Side-chain substitutions in a minibinder against a DUF1871 family protein

The target was a DUF1871 family protein from Alphaproteobacteria.

Target sequence: MIRKLEELKRLLLNDWDPIGVAGMPEAVDEYDAYALHLHGRLVAGASVEAVAEYLNWVVTARMELSGDLAHDREIASRAVAIYGYAD

Starting minibinder sequence: NKLEEIYKKAISIYVFLKSLHKILSEILEEVEEESDDDDDDDKEKAKEIIQMKLDIDLMKYRLIREFRKAEEEEIERRRQ

All structures and changes in binding described here came from computation, not from experiment.

The first variant combined I11→D and R62→H in the binder. I11 had rested against target M24 and E26, and binder R62 had formed a salt bridge with target E64. Predicted binding was much weaker than for the starting design. D11 placed a negative charge beside that of E26, while H62 only grazed target M63. Charge repulsion and the lost salt bridge were both plausible causes.

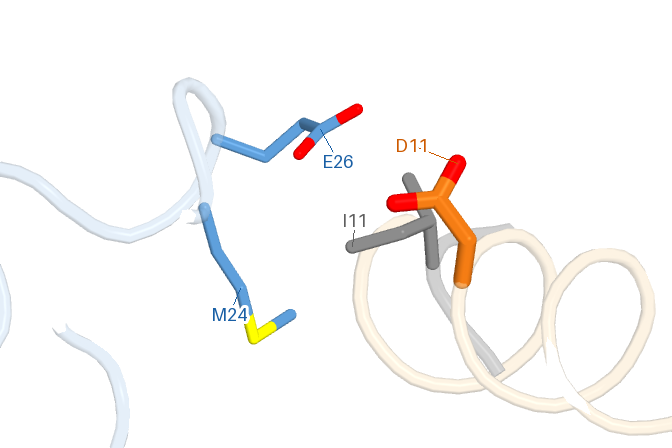
I11→D beside target M24 and E26, with the old side chain in gray, the new one in orange and target residues in blue. The close-ups each come from a single predicted structure, whose polar contacts are dashed; only those that persist from model to model count as bonds in the text.

R68→A shortened an arginine in the binder's second helix that had hydrogen-bonded to the backbone of target G20 and A22. The variant came out behind in the prediction. Alanine made no lasting contact, and binder R65 also lost its hydrogen bond to the backbone of target M63. Arginine's long reach and multiple hydrogen-bond donors probably suited the exposed carbonyls of the target loop.

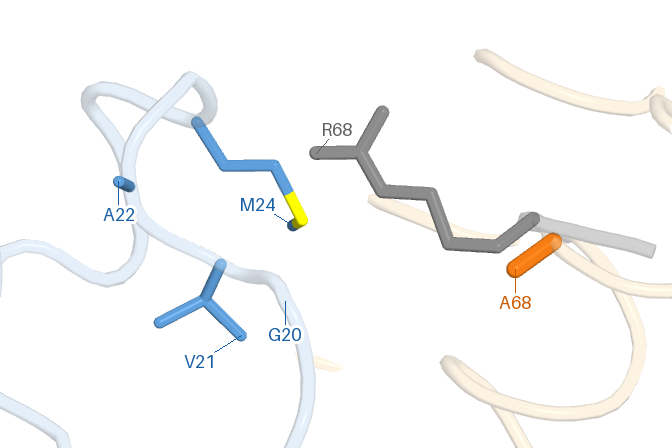
R68→A near target G20, V21, A22 and M24.

Y14→R and Y61→L replaced a tyrosine in each binder helix. Y14 had lain against target A27 and E30, hydrogen-bonding to the latter; Y61 had contacted target I19, E30 and M63 and hydrogen-bonded to Y34. The pair was predicted to be severely damaging. The binder could no longer be placed on the target with confidence, so neither the new contacts nor each substitution's share of the loss could be read.

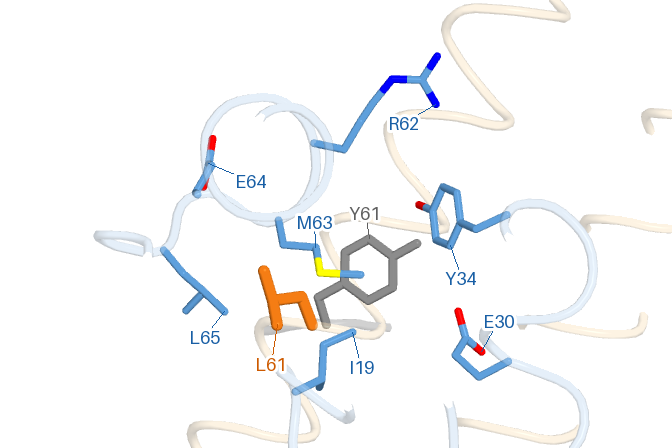
Y61→L, laid onto the earlier design's pose, near target I19, E30, Y34 and M63.

Another variant paired L58→I, at a leucine touching target E64, with R68→Q, at the arginine bonded to target G20 and A22. Predicted binding was weaker. I58 only brushed target R62 and E64, and binder I64 lost contact with target M24. Q68 hydrogen-bonded to the backbone of target I19 and G20 but not A22, suggesting that a shorter, neutral donor was an incomplete replacement, although I58 may also have contributed.

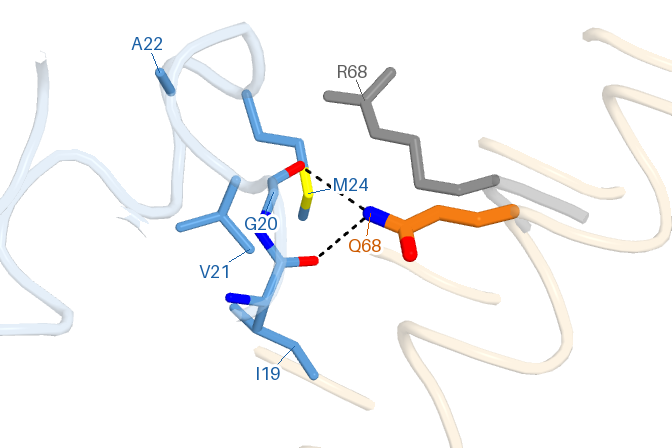
R68→Q beside target I19, G20 and A22.

I11→F enlarged the binder side chain lying against target M24 and E26, while R62→Q altered the salt-bridge partner of target E64. This variant fell far behind in the prediction. F11 kept the same neighbors, but Q62 had no persistent contact. The missing salt bridge, also absent from the first variant, was a likely cause, though the bulk of phenylalanine could not be excluded.

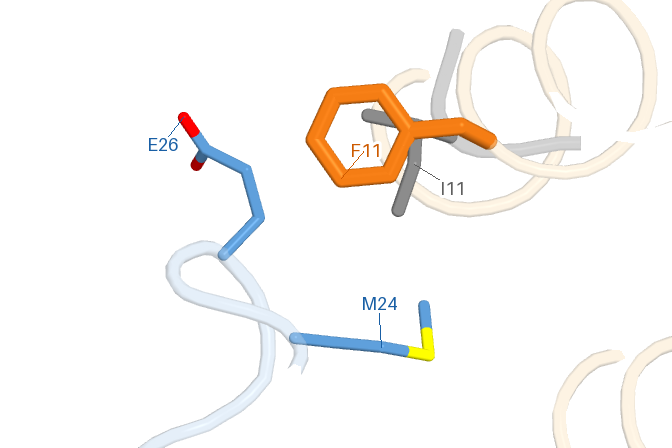
I11→F beside target M24 and E26.

Y61→A removed the binder ring that had touched target I19, E30 and M63 and hydrogen-bonded to Y34. The substitution was predicted to be tolerated, with little change, and the starting design remained the current lead. A61 still touched I19 and M63, and binder L58, R65 and F67 gained contacts with target M63, I19 and M24, respectively. These may have compensated for the ring. The result also cast suspicion on Y14→R in the earlier pair, without clearing leucine at position 61.

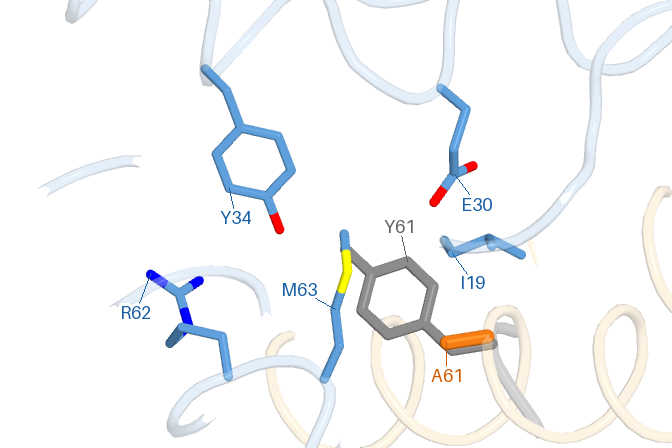
Y61→A near target I19, E30, Y34 and M63.

I6→L and I27→E changed two residues in the binder's first helix, neither in sustained contact with the target. Predicted binding was stronger, and this variant became the current lead, carrying both substitutions forward. Neither new side chain engaged the target. Binder F67 gained contact with target M24, and binder R65 lost its backbone bond to M63, but Y61→A had produced both shifts without benefit. The contacts therefore did not explain the gain, which could not be assigned to either substitution.

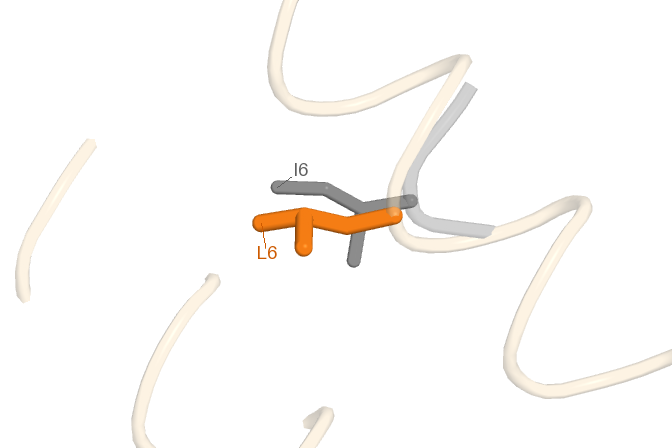
I6→L, with no target residue close enough to be drawn.

Y14→W and L58→K were then made in the current lead, where Y14 touched target E26, A27 and E30, hydrogen-bonding to E30, and L58 touched E64. The combination was predicted to be strongly damaging. W14 spread onto target V21 and M24 and exchanged the E30 hydrogen bond for one to the E26 backbone, while K58 formed a salt bridge with E64. However, binder I64, F67 and R68 lost their links to target I19, M24 and A22, respectively. The new interactions may have come at the expense of the fit along that loop.

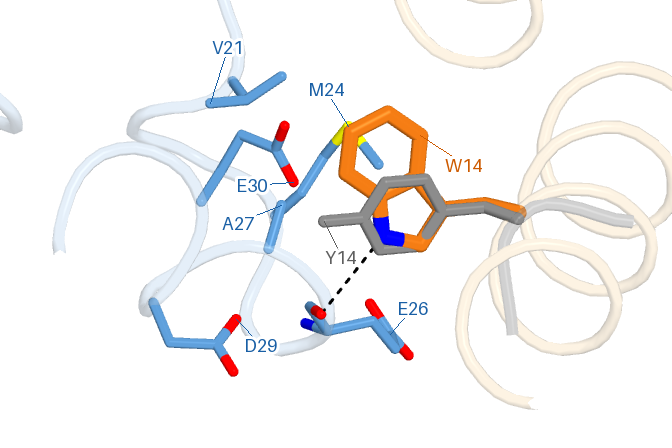
Y14→W among target V21, M24, E26, A27 and E30.

Y61→I and R65→L put aliphatic side chains in place of the binder tyrosine that met target I19, E30, Y34 and M63 and the arginine that lay against target L65. The variant finished behind the current lead in the prediction. I61 retained contact with I19 and M63, whereas the new leucine only skimmed target I19 and L65. Since alanine had been tolerated at 61, losing the ring seemed an insufficient explanation; the shorter residue at 65 or the branched shape of isoleucine may have mattered.

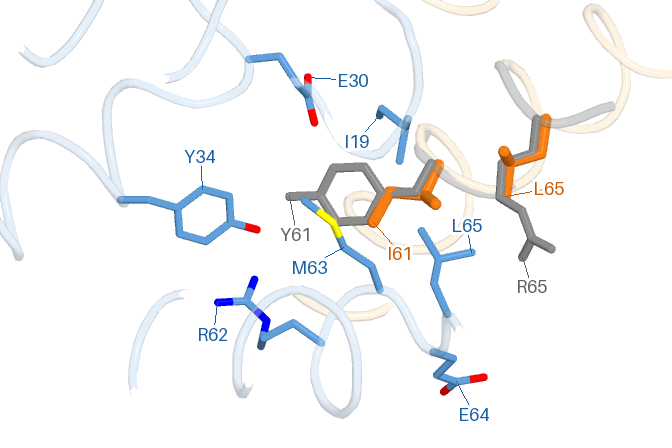
Y61→I and R65→L near target I19, E30, Y34, M63 and L65.

L54→A trimmed a binder leucine that made only glancing contact with target R62. The substitution was predicted to be advantageous, and it joined I6→L and I27→E in the current lead. A54 touched the arginine just as lightly, so the contacts offered no explanation. Alanine's high helix propensity, or the removal of a little-used hydrophobic side chain, may have helped.

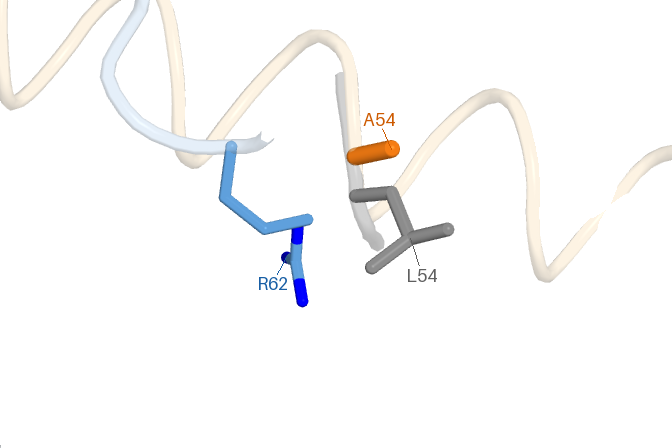
L54→A near target R62.

The next variant carried Y7→V and Y61→D. Binder Y7 had rested on target M24, while Y61 had contacted target I19, E30, R62 and M63 and hydrogen-bonded to Y34. Predicted binding was far weaker, and no reliable arrangement of the complex emerged. Aspartate would have brought a negative charge close to E30 and to nonpolar I19 and M63, a liability that alanine lacked. Reduced coverage of M24 by valine could have added to the loss.

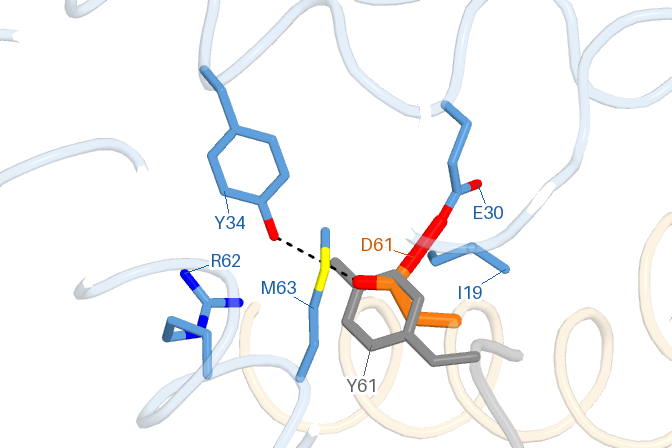
Y61→D near target I19, E30, Y34, R62 and M63.

R68→H again changed the binder's hydrogen-bond donor to the backbone of target G20 and A22. It came out behind in the prediction. H68 lay against G20 and bonded to the backbone of I19 and G20, while binder Y7 and F67 lost contact with target M24. Like alanine and glutamine, histidine made no bond to A22, supporting the inference that arginine's reach, and perhaps its charge, mattered here.

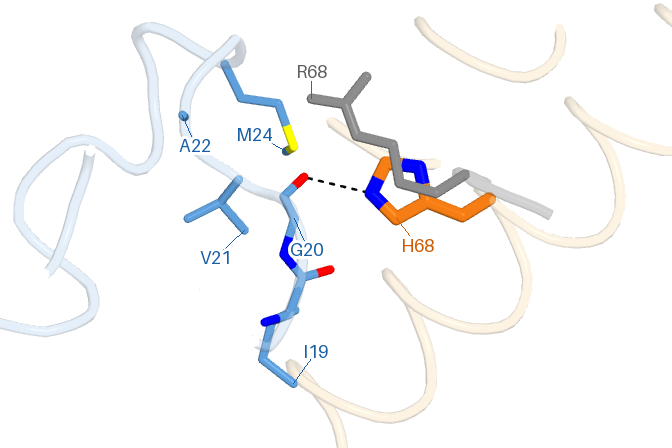
R68→H beside target I19, G20 and A22.

I13→V shortened a residue in the binder's first helix that had no regular contact with the target. Predicted binding was essentially unchanged, and the substitution was not kept. Valine likewise stayed clear of the target, consistent with a small, conservative change outside the interface.

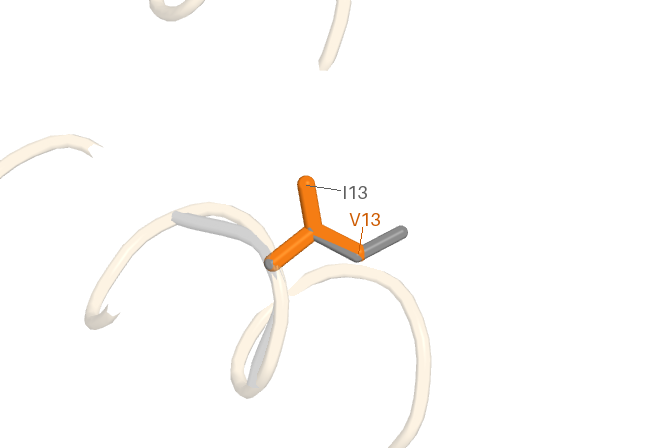
I13→V, with no target residue near enough to be shown.

I11→M replaced the branched binder side chain against target M24 and E26 with a flexible one. It was predicted to be tolerated, without displacing the current lead. M11 kept both contacts, binder Y7 gained a hydrogen bond to E26, and binder R68 came to rest against M24. Methionine apparently filled the same nonpolar role, and the added contacts brought no clear benefit.

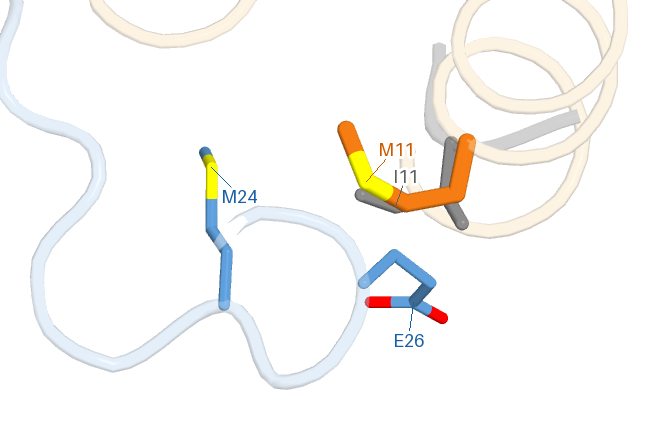
I11→M beside target M24 and E26.

Y7→W and L58→Y enlarged the binder residues touching target M24 and E64, respectively. In the prediction, this variant trailed the current lead by a wide margin. Both new rings kept those partners, but binder I11 and F67 lost contact with M24, and the salt bridge from binder R62 to E64 disappeared. Either larger ring may have crowded its neighbors out of useful positions.

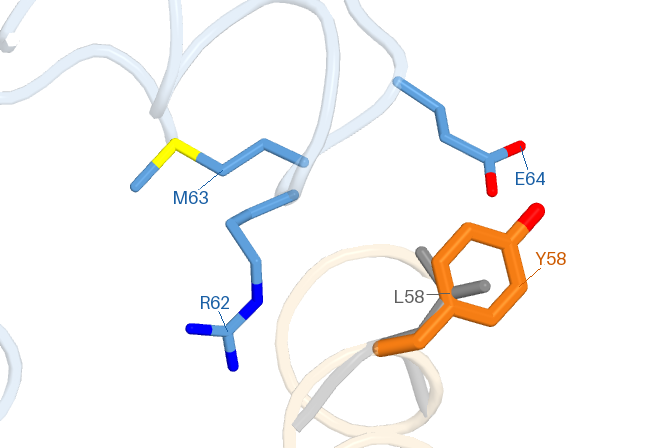
L58→Y near target R62, M63 and E64.

I11→V and Y14→E altered adjacent turns of the binder's first helix. I11 had touched target M24 and E26, and Y14 had covered E26, A27 and E30 while hydrogen-bonding to E30. Predicted binding was much weaker, and the binder's placement became uncertain. Glutamate at 14 would have faced acidic E26 and E30, making repulsion plausible, although the smaller valine was not examined separately.

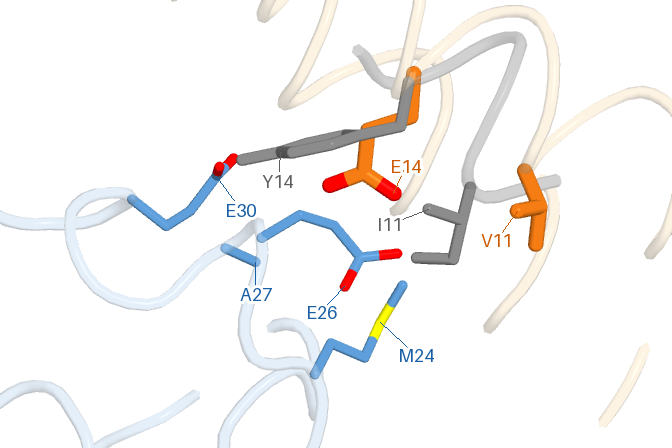
Y14→E and I11→V near target M24, E26, A27 and E30.

I11→M, at the residue touching target M24 and E26, was also combined with A70→K, at a binder position without sustained target contact. The variant came out level with the current lead in the prediction, and neither substitution was kept. M11 behaved as before, binder Y61 gained a hydrogen bond to target E30, and K70 did not engage the target. The added charge apparently had no partner to exploit.

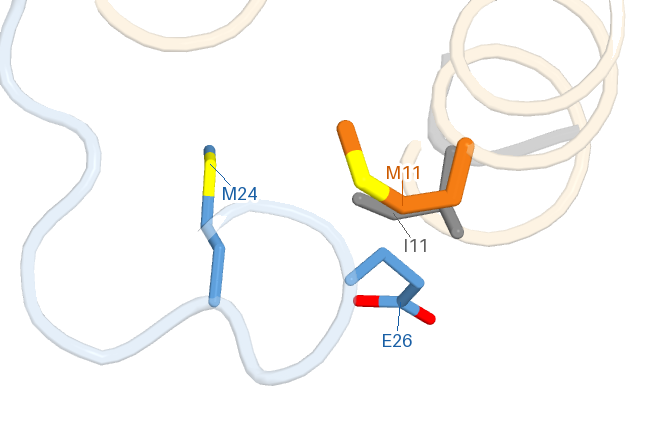
I11→M, in the variant that also carried A70→K, beside target M24 and E26.

The best design overall contained I6→L, I27→E and L54→A. Its predicted binding was much stronger than that of the starting design, and its interface was modelled with confidence, although none of the three new side chains made substantial contact with the target.

Final minibinder sequence: NKLEELYKKAISIYVFLKSLHKILSEELEEVEEESDDDDDDDKEKAKEIIQMKADIDLMKYRLIREFRKAEEEEIERRRQ

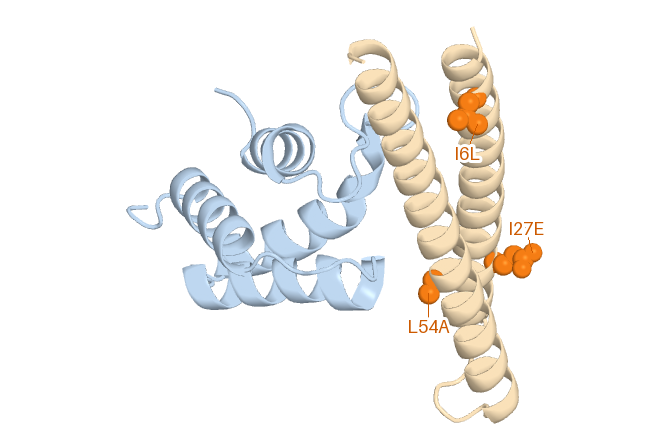
The whole final complex, with the target in pale blue, the binder in pale orange and side chains that differ from the start as orange spheres.

Taken together, the predictions favored a binder that met the target's I19–A27 loop with nonpolar packing and backbone hydrogen bonds. Binder Y7, I11, I64 and F67 surrounded target M24, with isoleucine or methionine serving equally at 11. The clearest preference was for arginine at 68, reaching the backbone of target G20 and A22. Tyrosine at 14 appeared well suited to target E26, A27 and E30, although it was only ever replaced alongside another residue. Binder Y61 made broad contact yet could give way to alanine, and alanine was preferred to leucine at 54.

The target's acidic residues were matched by positive charges: binder K18 paired with D29, K60 with E30 and R62 with E64. Of these, only binder R62 was varied, always with a second substitution, and each loss of its salt bridge accompanied a large predicted decline. The predictions favored keeping these pairs, along with binder L58 and R65, and avoiding shorter residues at 68. With less certainty, because the evidence came from paired substitutions, they also argued against acidic side chains at 11, 14 and 61 and bulkier rings at 7, 11, 14 and 58.